Tuning a minibinder against a universal stress protein

The target was a universal stress protein from Candidatus Tectomicrobia. Its site combined an exposed strand edge with a neighbouring, largely hydrophobic patch of helix and sheet.

Target sequence: MVMAAQHFLVPIDFSEYANQALDYALTLAGKLDAQITLLHVIQSLPLGGADMGVALPYAYLQDLEAEIMQNMEAYRAKVVNAGLEADITVVHGVPFHEILETAKTHKVDLIIMGTHGRTGLQHVLLGSVAEKVVRLAPCPVLVVRQPTVVPVL

The starting design was an 88-residue minibinder: REERIRRLRERARELIEEQEEEAPDGEPVARFIFRDEDGKLTIVDPNLGPEFFAENLTEEEEERRERLYELVIEIIVLLFLLWKELRQ

In silico complex, binder last:
Amino acid sequence: MVMAAQHFLVPIDFSEYANQALDYALTLAGKLDAQITLLHVIQSLPLGGADMGVALPYAYLQDLEAEIMQNMEAYRAKVVNAGLEADITVVHGVPFHEILETAKTHKVDLIIMGTHGRTGLQHVLLGSVAEKVVRLAPCPVLVVRQPTVVPVL
Amino acid sequence: REERIRRLRERARELIEEQEEEAPDGEPVARFIFRDEDGKLTIVDPNLGPEFFAENLTEEEEERRERLYELVIEIIVLLFLLWKELRQ
Repeated sequence: MVMAAQHFLVPIDFSEYANQALDYALTLAGKLDAQITLLHVIQSLPLGGADMGVALPYAYLQDLEAEIMQNMEAYRAKVVNAGLEADITVVHGVPFHEILETAKTHKVDLIIMGTHGRTGLQHVLLGSVAEKVVRLAPCPVLVVRQPTVVPVL
Repeated sequence: REERIRRLRERARELIEEQEEEAPDGEPVARFIFRDEDGKLTIVDPNLGPEFFAENLTEEEEERRERLYELVIEIIVLLFLLWKELRQ
């Protein structure tokens, strides 16, 4: 039983930024002998079921998770087609919190995530999720930024 | 261990300088963030030139883009290996 030497975490929010982060992860994982965990966080509903007095039905939540899992399989297939090991984790919660918890429980060696800048070339600003992950991560974080009008990767 | 750390730092610096020469006005497209031996957050932003995102490049421009991307990847690999050594 042979395991990869390293473990990378790639949060997926189905954005082009997440796609670019995954592209970096594939190249790096090939060079560093890493497996990849693809994480999607289903954000907690802002409505707060208690305010409406109704919790969502179990079956409805299961259907939502199943649909998200199907979408995540496309990302996993890309990793497998590159000759790398991948798994999928889907959780409910606050994105930065669940990213950090997954990094700890899976003993992740590198978090690779996307974000976009607000202020052109002067931005050293991280998105709010990335900022919190960077500050609190138990391992290095690679933040891939999408800076231009015509992205190619 | 200390010798490996020194070599990794020196090599990473060399590649960062080479990347800066190839893309002096490049945009930061990747940011590698880690904690050094003293626990201080360190941020490294390798840059890529505008050709990185363009279409319909000449053969020469395409080769330059590929070279820049490879430099960024190698810088990140070295920084990751440096972090692994610092953690030991």

The binder's first strand formed backbone hydrogen bonds with target V141, V143 and R145, while its second helix lay across target Y24, T27, L28, K31 and L32. All structures and binding effects here were computed, not measured. Each variant was built on the parent, meaning the best design up to that point, and residues belong to the binder unless marked as the target's.

The first variant was L48Y+F53I+E55F+W83Y. On the second strand, L48 grazed target Y24. In a loop, F53 rested on target P147 and P151, and E55 brushed target V152. On the second helix, W83 covered target C139 and P140. Should these edits be adopted, the prediction ran, the target would be held more weakly. I53 kept only target P147, Y83 kept only target P140, and Y48 and F55 found no lasting partner. The smaller side chains at 53 and 83 may have buried less surface.

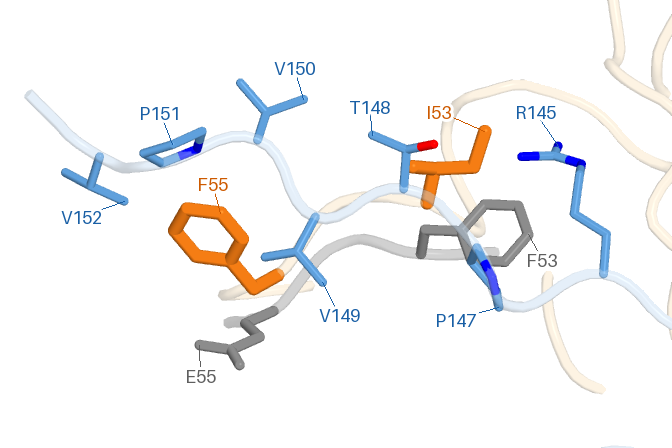
F53I and E55F near target P147, P151 and V152, with the old binder overlaid on the new pose, old side chains gray, new ones orange and target residues blue. Here and below, any dashes link polar atoms that lie close in one sampled model; the text counts only contacts that most of the models share.

In E27H+F34L+R65Q+V77L, the first-strand residues E27 and F34 had touched target P147 and P140, respectively. On the second helix, V77 had met target K31 and L32, and R65 had no steady contact. The predicted effect on affinity was strongly detrimental. H27 lost its contact and L34 only skimmed target P140. L77 additionally reached target L28, but L81 left target L32 and K84 lost its hydrogen bond to target Q6. The larger leucine may have nudged the helix, though the edits cannot be separated.

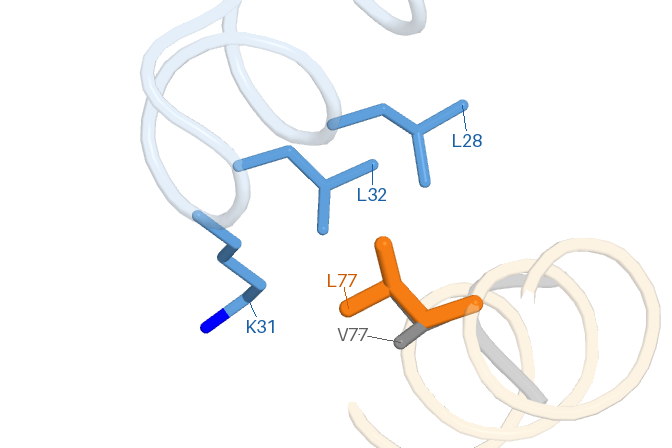
V77L beside target L28, K31 and L32.

F32I+L41E+F53L changed the first-strand ring seated against target L110, P140 and L142, a second-strand leucine grazing target V134, and the loop ring on target P147 and P151. On this prediction, the edits would make binding weaker. I32 only brushed target V141 and L142, L53 kept target P147, and E41 stayed marginal. R35 gained contacts with target V134 and R135, but isoleucine probably could not fill the space F32 had occupied.

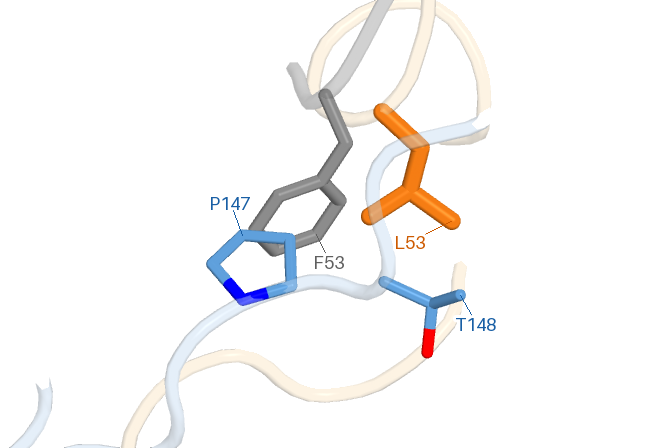
F53L near target P147 and T148, with the old binder overlaid on the new pose.

F32M+F53I+V77Y replaced the same two rings, along with the valine on target K31 and L32. The computed call was worse. M32 retained target L110 and L142 but not P140, and I53 held only target P147. Y77 reached target L28, while I73 lost that residue and L81 lost target L32. Extra bulk at 77 again seemed to come at its neighbours' expense.

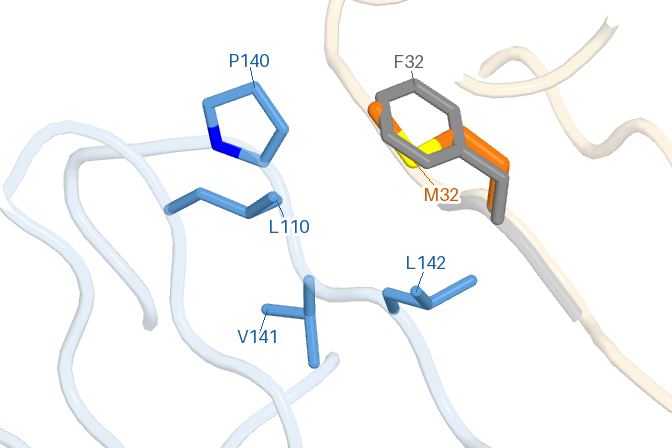
F32M among target L110, P140, V141 and L142.

E27A+L48A+L81Y altered residues that lay on target P147, grazed target Y24 and leaned on target L32, respectively. The predicted outcome for engagement of the target was essentially no change, and the parent stayed. Neither alanine made a steady contact, while Y81 still reached target L32 from the second helix. The side chains of E27 and L48 therefore probably contributed little.

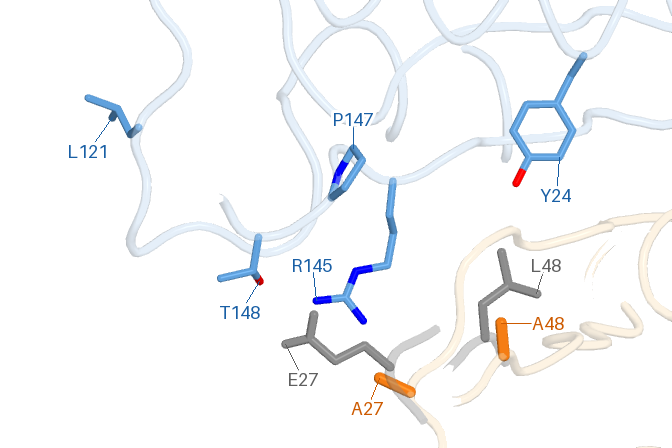
E27A and L48A with target Y24, R145 and P147.

F53K+E55I+I76Y+F80T paired the loop positions near target P147, P151 and V152 with two on the second helix. I76 had sat against target Y24, L28 and L142, and F80 against target Q6, F8, L32, D109 and L110. Were this set adopted, the target would be expected to be held far more weakly. No reliable pose emerged, so new contacts could not be read. Tyrosine might have crowded position 76 while threonine left a gap at 80.

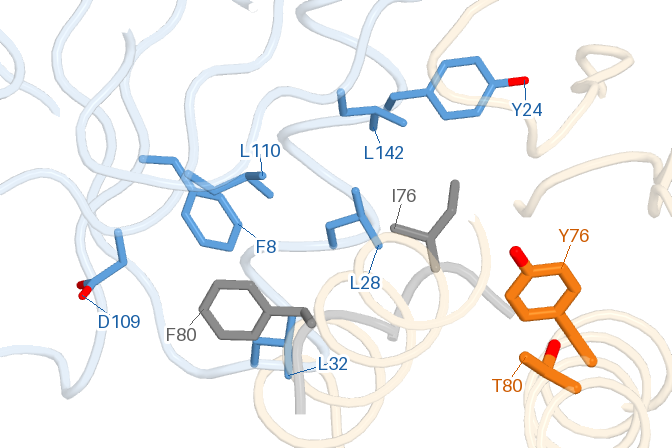
F80T and I76Y near target Y24, L28, L32 and L110, with the variant overlaid on the parent's pose.

V29K+F32V+F53Y+I76Y involved V29, whose backbone paired with target R145, plus side chains whose partners included target P140, P147 and L28, respectively. The computed effect on affinity was severely detrimental. The binder could not be placed with confidence. Shrinking 32 and enlarging 76 plausibly spoiled the fit around target L142, which both had touched.

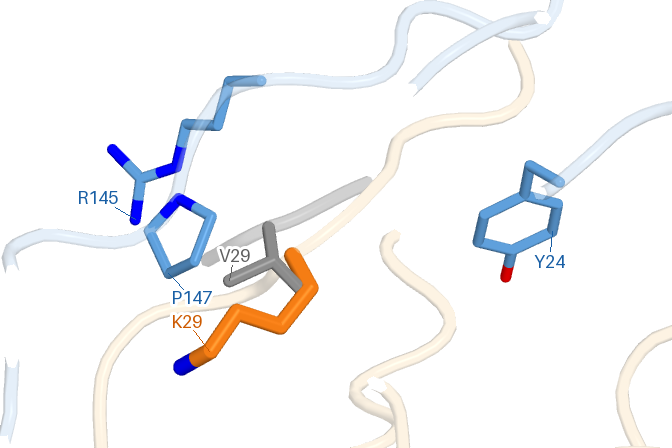
V29K near target Y24, R145 and P147.

In A30S+L41I+L48F+A54Y, first-strand A30 had rested on target Y24, L41 and L48 had grazed target V134 and Y24, and loop residue A54 had no lasting partner. As modelled, these edits would make binding weaker. The binder shifted, with I41 meeting target P140 and pairing with the backbone of target V141. S30 left target Y24, and V29 and R31 lost their backbone bonds. The new second-strand contacts apparently did not repay the loss of the original pairing.

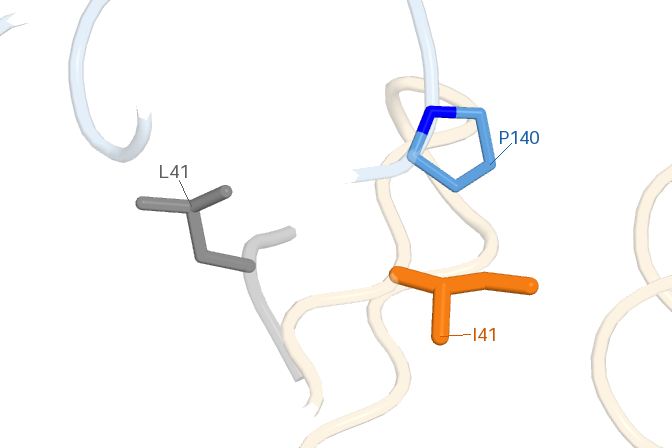
L41I beside target P140, with the old binder overlaid on the new pose.

In R31E+E70V+I76F+F80Y, R31 had paired through its backbone with target V143, and helix residue E70 had brushed target K31. I76 and F80 had covered the hydrophobic patch. The predicted call was much worse. The pose was too uncertain to read. Every variant with a ring at 76 had now fared badly, suggesting limited room there, although none tested that edit alone.

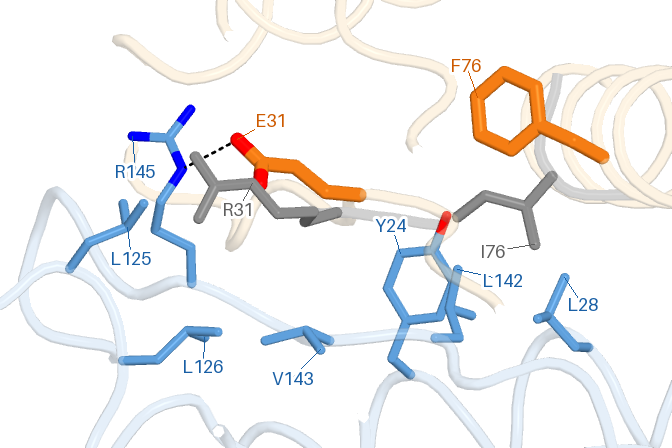
R31E and I76F near target Y24, L28, L142 and V143.

F32E+I33V+F52Q+F80Q replaced both rings bordering target L110, along with I33, which touched target V134 and paired with target V141, and loop residue F52, which skimmed target Y24. The computed outcome for engagement was a large loss. No dependable pose resulted. Polar side chains at 32 and 80 were probably poor partners for the target's leucines.

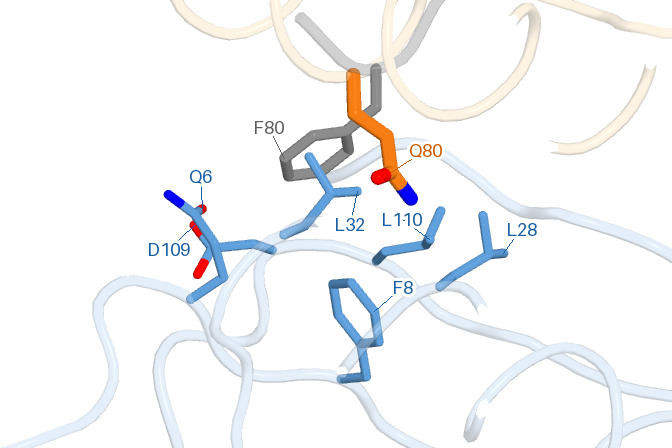
F80Q near target Q6, F8, L32, D109 and L110, with the variant overlaid on the parent's pose.

P46F+R65K+L81F changed a second-strand proline and a helix arginine, neither in steady contact, and the leucine on target L32. Should these edits be adopted, the target would be held more tightly by prediction, and this variant became the parent. F81 stayed on target L32, K84 gained packing against target D109, and F46 and K65 remained off the interface. The ring at 81 may have covered target L32 better, but the variant with tyrosine there had been neutral, so an effect within the binder's own fold was also possible.

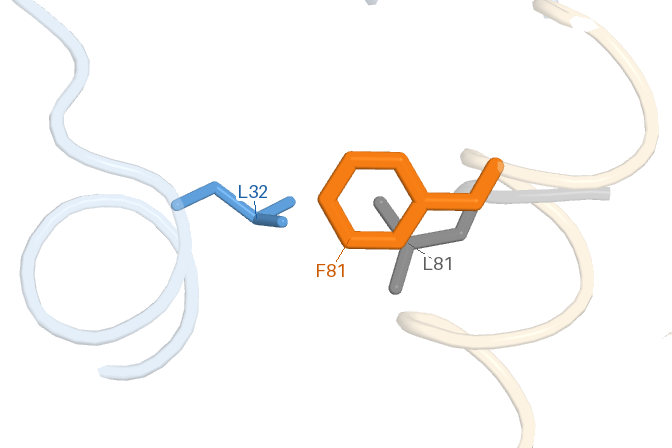
L81F beside target L32.

In F34I+R35D+F80N, F34 had lain on target P140, first-strand R35 had bonded to the backbone of target R135, and F80 had met target Q6, L32, D109 and L110. The expected effect on affinity was heavily detrimental. The binder found no trustworthy placement. Aspartate cannot donate hydrogen bonds as arginine does, and removing two rings likely compounded the loss.

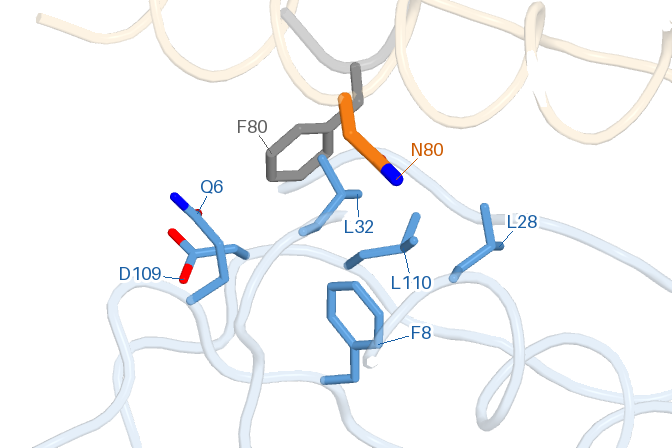
F80N near target Q6, L32, D109 and L110, with the variant overlaid on the parent's pose.

E27G+F32H+F53W altered E27, now salt-bridged to target R145, F32 on target L110, P140 and L142, and F53 on target P147. On this prediction, binding would be much weaker. G27 lost the bridge, W53 kept its partner, and H32 touched target Y24 and L142 but no longer L110 or P140. A smaller, more polar ring seemed a poor substitute at 32, and glycine may have loosened the strand.

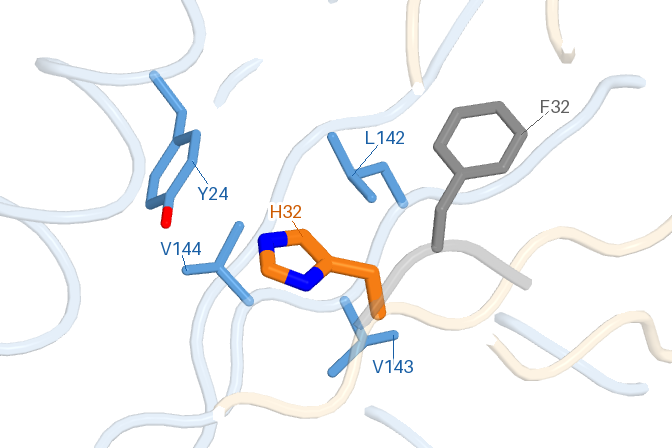
F32H near target Y24 and L142, with the old binder overlaid on the new pose.

In F34L+R35Y+E55F+F81M, F34 had touched target P140, R35 the backbone of target R135, and F81 target L32, while E55 had no regular partner. The modelled call was worse. L34 held target P140 and F55 found nothing, but Y35 lost the hydrogen bond and M81 only grazed target L32. Either loss could have accounted for the decline.

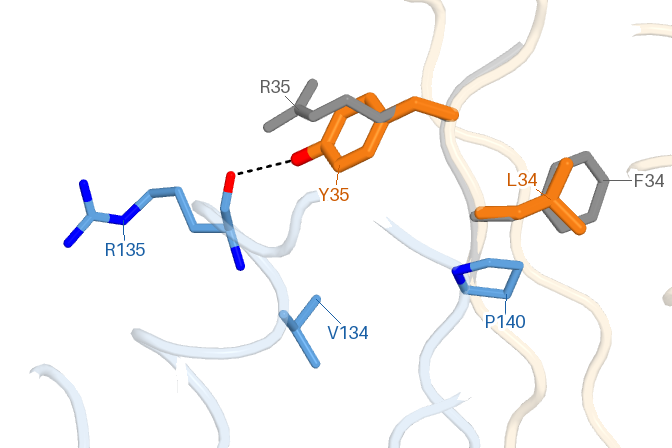
R35Y and F34L with target V134, R135 and P140.

Q19L+L41E+Y69F+V72I included second-helix Y69, which lay on target Y24 and hydrogen-bonded to target T27. L41 grazed target V134, while first-helix Q19 and second-helix V72 made no lasting contact. The predicted outcome for engagement was an improvement, making this the new parent. F69 kept target Y24 without the hydrogen bond, I72 brushed that same ring, and L19 and E41 had no steady partner. R35 added a bond to the backbone of target V134 and packing on target R135. The earlier L41E variant had shown the same gains despite faring worse, so glutamate may have helped orient R35, though no single edit could be credited.

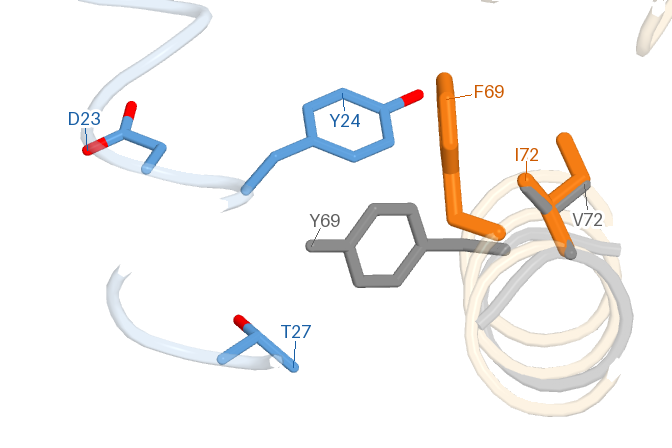
Y69F and V72I near target D23, Y24 and T27.

In A30S+E55P+F80M+F81L, A30 had sat on target Y24, E55 had been free, F80 had met target Q6, L32 and D109, and F81 had shared target L32. Were these edits adopted, the modelled hold on the target would be weaker. S30 added a hydrogen bond to target Y24 and P55 stayed free. M80 touched target M3, Q6 and L110, and L81 only target M3. Both had left target L32, which probably outweighed the new bond.

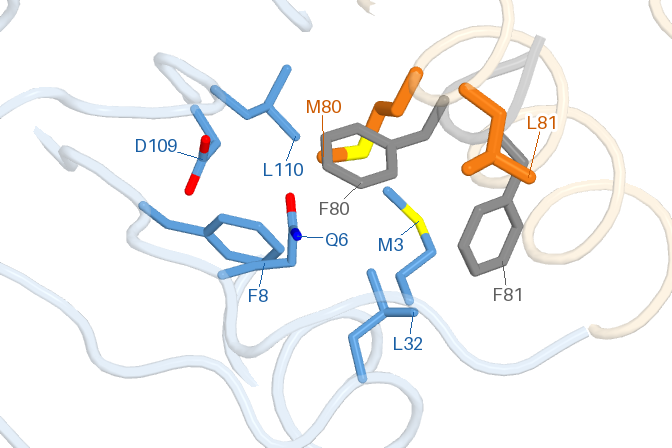
F80M and F81L near target M3, Q6, L32 and L110.

P28E+A30Q+R31L changed first-strand residues that brushed target R145, rested on target Y24 and paired with target V143, respectively. The computed effect on affinity was strongly detrimental. E28 formed a salt bridge with target R145, Q30 moved to target V144 and the backbone of target R145, and L31 kept its pairing and reached target L126. However, V29 lost its backbone bond to target R145, suggesting that the new contacts had pried open that end of the strand.

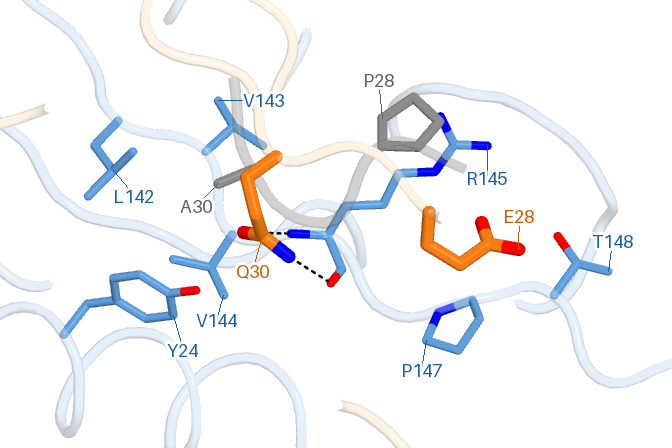
A30Q and P28E near target Y24, V144, R145 and P147.

The best design carried P46F+R65K+L81F and Q19L+L41E+Y69F+V72I, and was predicted to bind far better than the start, with a confidently modelled interface.

Final sequence: REERIRRLRERARELIEELEEEAPDGEPVARFIFRDEDGKETIVDFNLGPEFFAENLTEEEEERKERLFELIIEIIVLLFFLWKELRQ

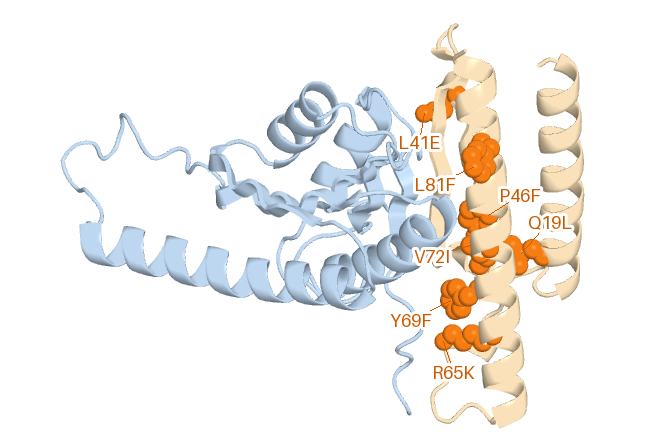
The whole final complex, with the target pale blue, the binder pale orange and side chains that differ from the start as orange spheres.

The predictions favored a binder that kept V29, R31 and I33 paired with the target's strand edge, with a small alanine at 30 facing target Y24. They favored F32, F34 and W83 around target P140, and arginine at 35 to reach the backbone of target V134 and R135. On the helix, the preferred pattern was a ring at 69 against target Y24, aliphatic I73, I76 and V77 along the target's helix, phenylalanines at 80 and 81 over target L32, and K84 beside target Q6 and D109. Because edits always came in groups, the things to avoid were inferences: rings at 76, extra bulk at 77, smaller or polar residues at 32 and 80, and new side-chain contacts bought at the cost of backbone pairing.